Client: The target is a bacterial phosphoesterase: MTRIGLISDTHGLLRPQALAALAGCAHIVHAGDIGDPAILDALARIAPVSAVRGNNDREPWAENVPEQLGFKVAGLRVHLLHEIAHLRLESLSPKPQVVIYGHSHKPLVERRDGLLYVNPGSAGPRRFRLPVSVAELLVDESGAPSARIIELVSD

The starting minibinder is: SEELLARVVREVDELVKKPPGVSDEEWLEAAAALVKEAIQRAVDSSDEKQRRAFMRQANRLVIALYMAVGSPELLWKFYNSVEPSYKEYAESLQ

The predicted pose of the binder on its target:
């Protein structure tokens, strides 16, 4: 079983608990609103990183980070973007198996029309009583993906 | 100030590797104190560039310990000891 770490909306804060939860992942995905390029450098010491920029990643360093990204990991076609409203599935070929996004800070795992949608929630500063979380994408030996939310802190 | 940041950088540089003759527990205790100080300086900074610079030093040290310390129990104790400082920093960004 392959573990892929999913993190989003760090907004310049990388919590030690997020690092612990991502330990042992084969790959890390950052769904945007990173806030500080040092966060990407830090995550890269744990595992290879695929990242997109969010609506708040506007400094010069973010020019090197794409707005959307299609890639393969553990045999899965993954599409990564910050804001789900910008998804245009009909323009993607081949179609992804997993869509990873952020922005809302609301963790969600949902299957829809044969696709797996995952929002890991926000690992950054807590907002509007939403949880602080990351997620993991699990790929079994058959190549079937599943995901779960990992809450990091409690009030 | 620039002088405070330069001192924190030097101290972090000295602690990103375990000092000779120091146990893992002693190293983590010294690192926790420095992480808390760096974060407090970040919280107290009115300049965003300086604030980020202090947080980068805290994060450098946390990652160095994560990469070098093999005991999950010691790492969880360390993480829990610095977590209130990270929470304070997060609130300061609001």
């Amino acid at each position: 079983m392959t573990r892929i770490g999913l993190i989003s909306d760090t907004h310049g804060l990388l919590r030690p608990q997020a690092l612990a939860a991502l330990a042992g992942c084969a790959h890390i995905v950052h769904a945007g609103d990173i806030g500080d390029p040092a966060i990407l450098d830090a995550l890269a010491r744990i595992a290879p990183v695929s990242a997109v920029r969010g609506n708040n990643d506007r400094e010069p360093w973010a020019e090197n980070v794409p707005e959307q990204l299609g890639f393969k990991v553990a045999g899965l076609r993954v599409h990564l973007l910050h804001e789900i409203a910008h998804l245009r599935l009909e323009s993607l070929s081949p179609k992804p198996q997993v869509v990873i996004y952020g922005h809302s800070h609301k963790p969600l795992v949902e299957r829809r029309d044969g696709l797996l949608y995952v929002n890991p929630g926000s690992a950054g500063p807590r907002r509007f009583r939403l949880p602080v979380s990351v997620a993991e994408l699990l790929v079994d030996e058959s190549g079937a993906p599943s995901a779960r939310i990992i809450e990091l802190v409690s009030d | 100030s620039e002088e405070l940041l330069a001192r924190v950088v030097r101290e972090v540089d000295e602690l990103v590797k375990k000092p000779p003759g120091v146990s893992d527990e002693e190293w983590l205790e010294a690192a926790a104190a420095l992480v808390k100080e760096a974060i407090q300086r970040a919280v107290d900074s009115s300049d965003e560039k300086q604030r980020r610079a202090f947080m980068r030093q805290a994060n450098r040290l946390v990652i160095a310990l994560y990469m070098a310390v093999g005991s999950p129990e010691l790492l969880w104790k360390f993480y829990n000891s610095v977590e209130p400082s990270y929470k304070e920093y997060a609130e300061s960004l609001q």

Consultant: Every structure and outcome here comes from computer prediction, with nothing measured.

Client: Do R52Q and N59D together undermine what the starting design does well?

Consultant: Yes, they undermine predicted binding severely. The binder's R52 hydrogen-bonds to the target's G35 backbone and forms a salt bridge with its E59, while the binder's N59 only grazes target L14. The variant has no reliable pose. Removing a positive charge and adding a negative one may suit this acidic region poorly, but neither swap can be blamed alone.

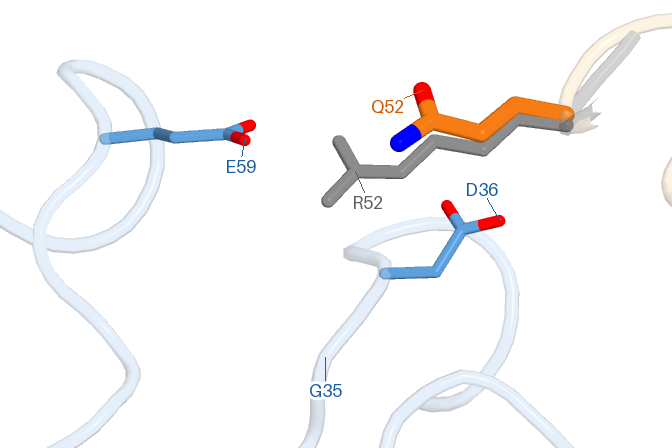
R52Q, overlaid on the starting pose near target G35, D36 and E59, with the old side chain gray, the new one orange and target residues blue. Dashes in these pictures mark polar contacts in a single prediction; the text follows the consensus of the predictions, so the two can differ.

Client: Does R56Q make it a weaker binder?

Consultant: Yes, a much weaker one, by prediction. R56, on the binder's third helix, pairs with the target's D36 and rests against its A38. With neutral glutamine, no dependable pose emerges, suggesting that this charge helps anchor the binder.

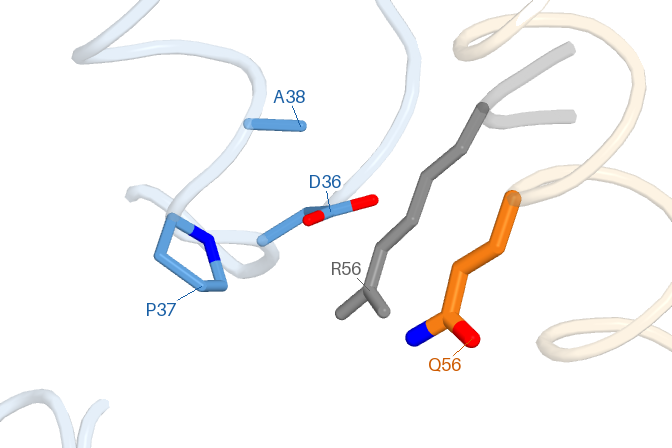
R56Q with target D36, P37 and A38.

Client: What's Y66F likely to do to binding?

Consultant: Likely enhance it. Further along that helix, tyrosine touches the target's A23, whereas phenylalanine also reaches its L19 and I46. Dropping the hydroxyl probably lets the ring settle into this greasy patch. This variant becomes the current lead.

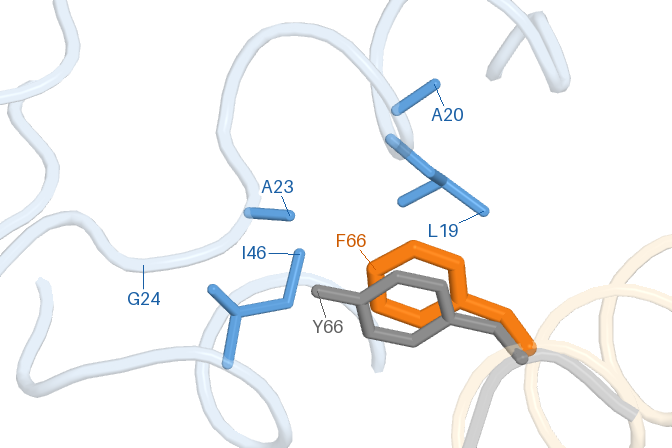
Y66F with target L19, A23 and I46.

Client: Does R52A undermine the current lead?

Consultant: Yes, the predicted loss is large. Arginine's salt bridge to the target's E59 disappears, and alanine, short and uncharged, makes no lasting contact in its place.

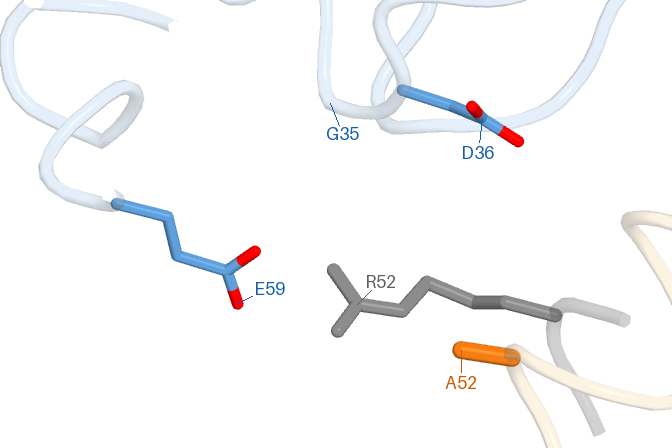
R52A with target G35, D36 and E59.

Client: Would R52M make it a weaker binder?

Consultant: Yes, weaker in the model, though less drastically than alanine. Methionine gives up the same salt bridge and only brushes the target's H11, G12 and G35. Length without charge seems insufficient.

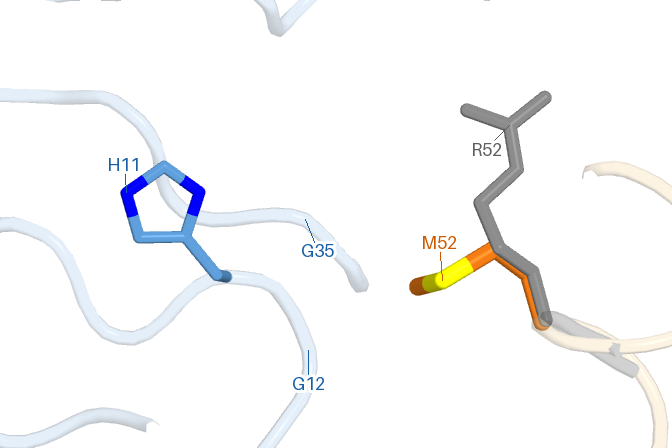
R52M near target H11, G12 and G35, with the old binder overlaid on the new pose.

Client: What are R52Q and L93F likely to do?

Consultant: Likely diminish binding. Q52 hydrogen-bonds to the target's G35 backbone but loses the salt bridge to its E59. On the binder's fourth helix, F93 lies against target P125, which leucine hardly reached. The lost charge is a plausible cause, though the swaps aren't separated.

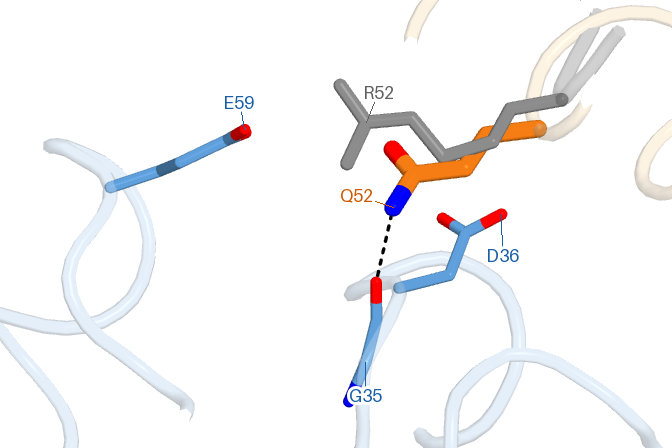
R52Q with target G35, D36 and E59.

Client: Does M67Q undermine the current lead?

Consultant: Yes, predicted binding falls. Methionine lies along the target's R45. Glutamine keeps that contact and adds a hydrogen bond, while the binder's I63 loses touch with R45. A polar group may not repay the cost of shedding water here.

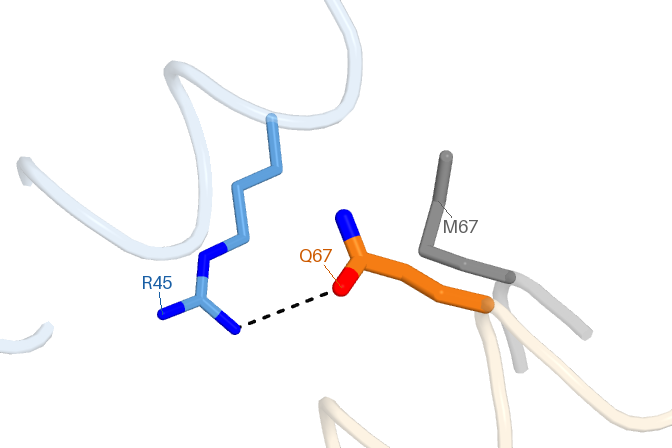
M67Q with target R45.

Client: Do M67E and G70D make it a weaker binder?

Consultant: Yes, far weaker, the model says. E67 keeps methionine's contact with the target's R45 and adds a salt bridge, while loop position 70 has no stable contact before or after. Those contacts don't explain the drop. Partly burying a charge or losing glycine's flexibility could each contribute.

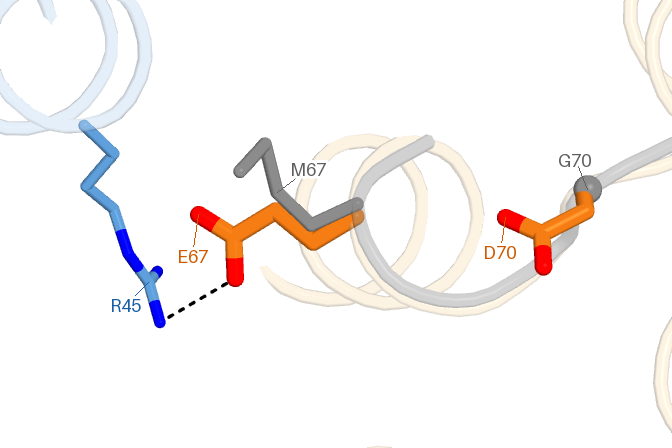
M67E and G70D with target R45.

Client: What are I63L and F66W likely to do?

Consultant: Likely nothing much. Binder position 63 trades the target's L19 and R45 for its A42, and tryptophan keeps target L19 and I46 but leaves A23. Both stay hydrophobic, so the patch may simply accommodate them, or their effects may cancel. The current lead stays.

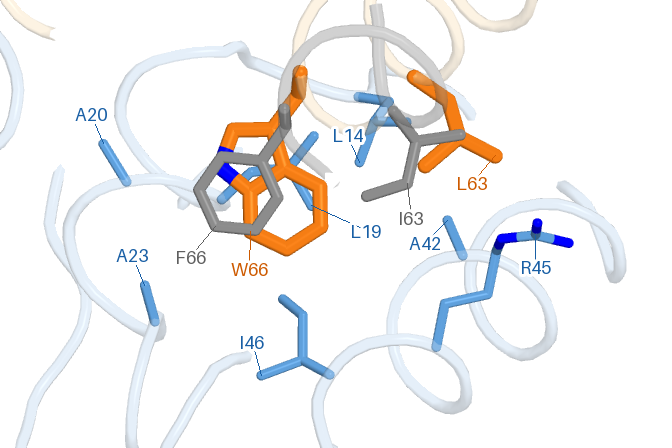
I63L and F66W with target L19, A23, A42, R45 and I46.

Client: Does Q94W undermine the current lead?

Consultant: Yes, it is expected to bind less well. The binder's last residue keeps its hydrogen bond to the target's R126 backbone, and the new ring covers target P125 and R127. Elsewhere, binder M67 loses target R45, but the contacts give no clear explanation.

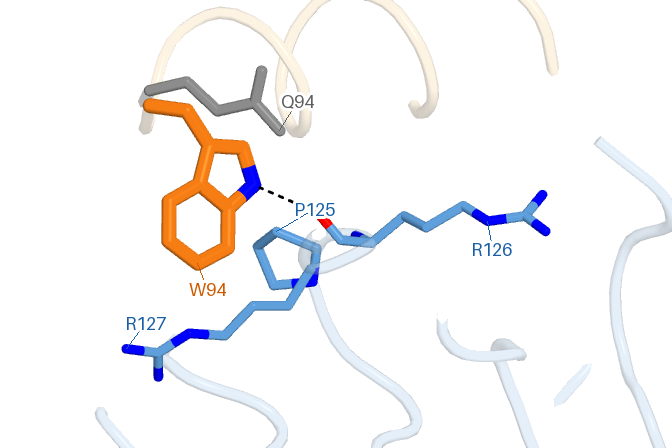
Q94W with target P125, R126 and R127.

Client: Do I63V and A90E make it a weaker binder?

Consultant: Not weaker; predicted to be stronger, in fact. Valine keeps the target's L19 and R45 and adds its A42. On the fourth helix, E90 retains alanine's contact with target P125, gaining a salt bridge to R15 and a hydrogen bond to the R126 backbone. An acid plausibly suits that basic surface, though neither swap earns sole credit. Both enter the current lead, even though binder R52 loses its salt bridge.

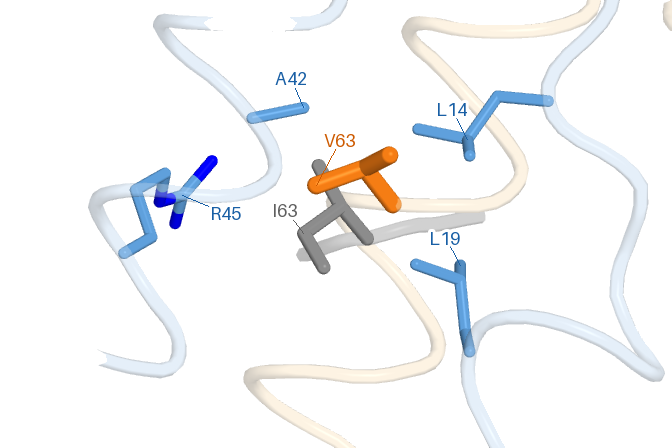
I63V with target L14, L19, A42 and R45.

Client: What's M55R likely to do?

Consultant: Likely diminish binding. Methionine, on the third helix, touches the target's L13; arginine keeps that and hydrogen-bonds to its G12 backbone. Binder R52 regains its salt bridge, but R52 and E90 lose their hydrogen bonds to the target's backbone, which may outweigh the gains.

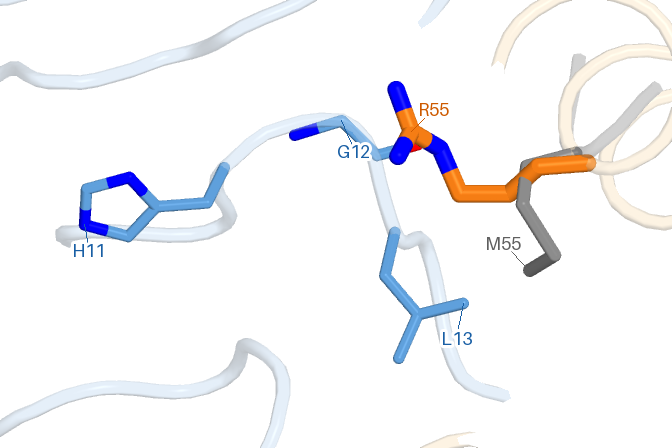
M55R with target H11, G12 and L13.

Client: Do V62I and V63L undermine the current lead?

Consultant: Yes, in the prediction they do. Binder position 62 still touches the target's P16, while 63 keeps target L19 and A42 but loses R45. The extra bulk may fit less well, though either swap could be responsible.

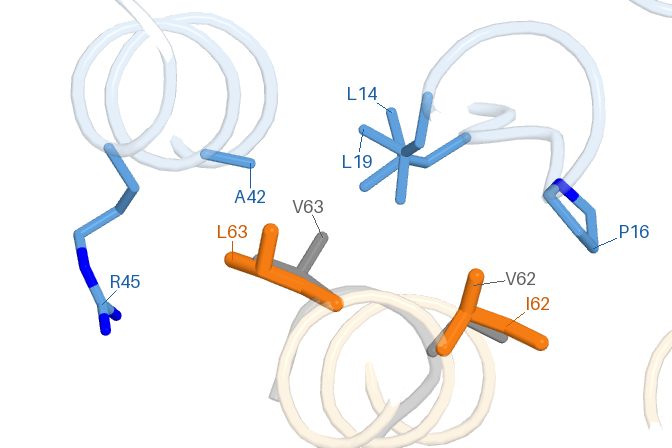
V62I and V63L with target P16, L19, A42 and R45.

Client: Does N59Y make it a weaker binder?

Consultant: No, a stronger one, as modelled. In the current lead, N59 touches the target's L14 and hydrogen-bonds to its G12 and L14 backbone. Tyrosine preserves all that and extends to target A38 and I39, probably filling space that asparagine leaves open. Binder R52 recovers its salt bridge to target E59, and R56 switches from target D36 to D41. Y59 joins the current lead.

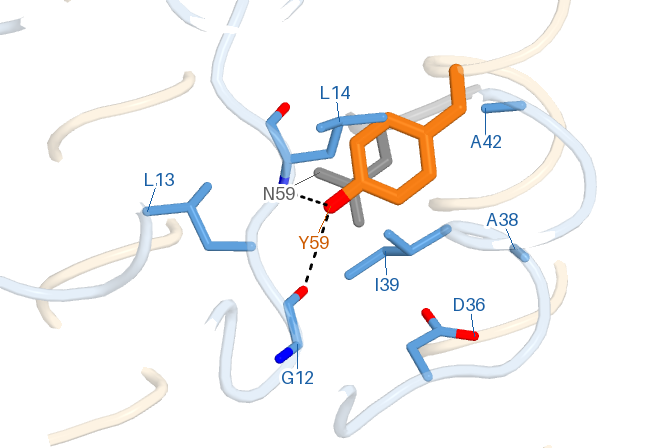
N59Y with target G12, L14, A38 and I39.

Client: What's R52W likely to do?

Consultant: Likely diminish binding. Tryptophan lies against the target's D36, P37, E59 and W61, but forfeits arginine's salt bridge to E59 and hydrogen bond to the G35 backbone. Broad packing seems a poor substitute for charge here.

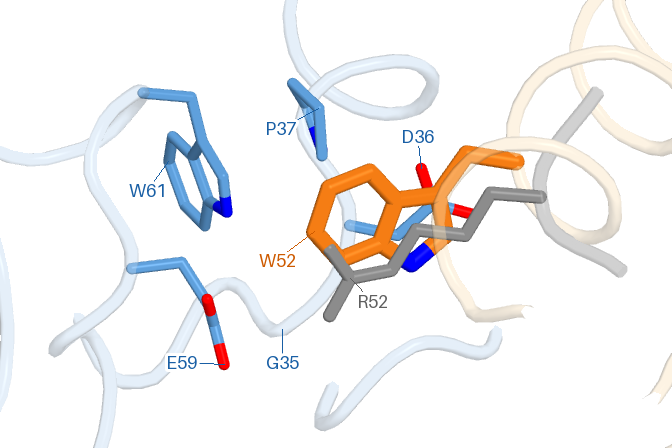
R52W with target G35, D36, P37, E59 and W61.

Client: Does S1G together with R52W undermine the current lead?

Consultant: Yes, computed binding drops. Binder position 1 has no steady hold on the target either way. W52 meets target D36, P37 and W61, again without arginine's polar bonds. Since R52W also loses alone, it is the likelier cause.

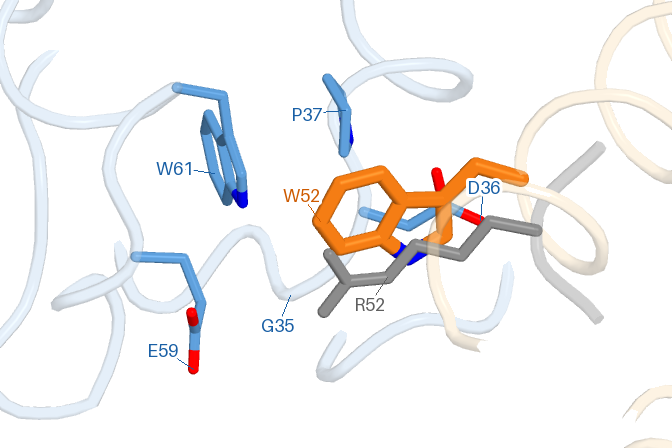
R52W with target G35, D36, P37, E59 and W61.

Client: Do E90D and Q94N make it a weaker binder?

Consultant: Yes, weaker by prediction. Both shorter side chains leave the hydrogen bonds to the target's R126 backbone intact, and D90 still pairs with its R15. However, D90 loses target L13, N94 loses target P125, and binder R52 loses its salt bridge. Reduced reach may shift the binder, though the swaps can't be judged separately.

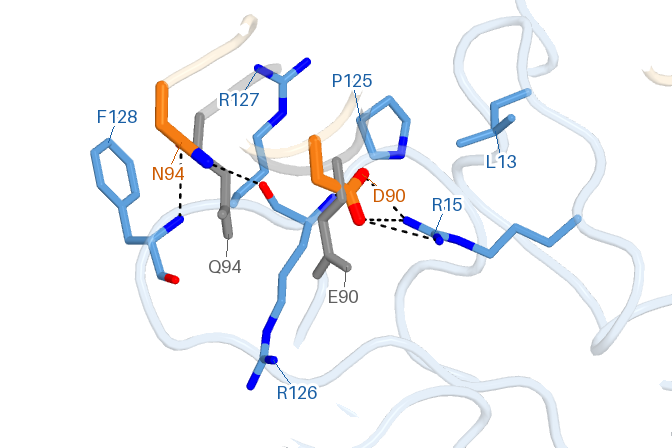
E90D and Q94N near target L13, R15, P125 and R126, with the old binder overlaid on the new pose.

Client: Which design comes out best?

Consultant: The one carrying N59Y, I63V, Y66F and A90E. It is predicted to bind far better than the starting design, with a confidently modelled interface.

Its sequence is: SEELLARVVREVDELVKKPPGVSDEEWLEAAAALVKEAIQRAVDSSDEKQRRAFMRQAYRLVVALFMAVGSPELLWKFYNSVEPSYKEYEESLQ

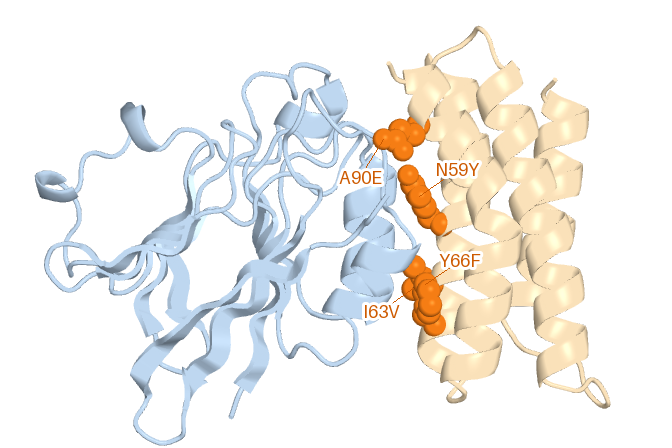
The final complex, with the target pale blue, the binder pale orange and side chains that differ from the start as orange spheres.

Client: So what does this target want from a binder?

Consultant: The predictions favor arginines at binder positions 52 and 56, facing the target's acidic D36, D41 and E59. Further along the third helix, they favor hydrophobic packing: tyrosine at 59, spanning target L14, A38 and I39 while bonding to the backbone, compact valine at 63, phenylalanine at 66 against target L19, and methionine at 67 by target I46.

On the fourth helix, Y79 and Y86 cover the target's P16, though neither is varied here. Glutamate at 90 pairs with target R15 and, along with binder L93 and Q94, holds the loop around target P125. Its support, like that of V63, comes from paired swaps.

The predictions disfavor replacing either arginine, putting a polar residue at 67, arginine at 55 or tryptophan at 94, enlarging 62 and 63 together, and shortening 90 and 94 together. A new hydrogen bond or salt bridge is not enough by itself, since several variants gain one and are still expected to bind less well.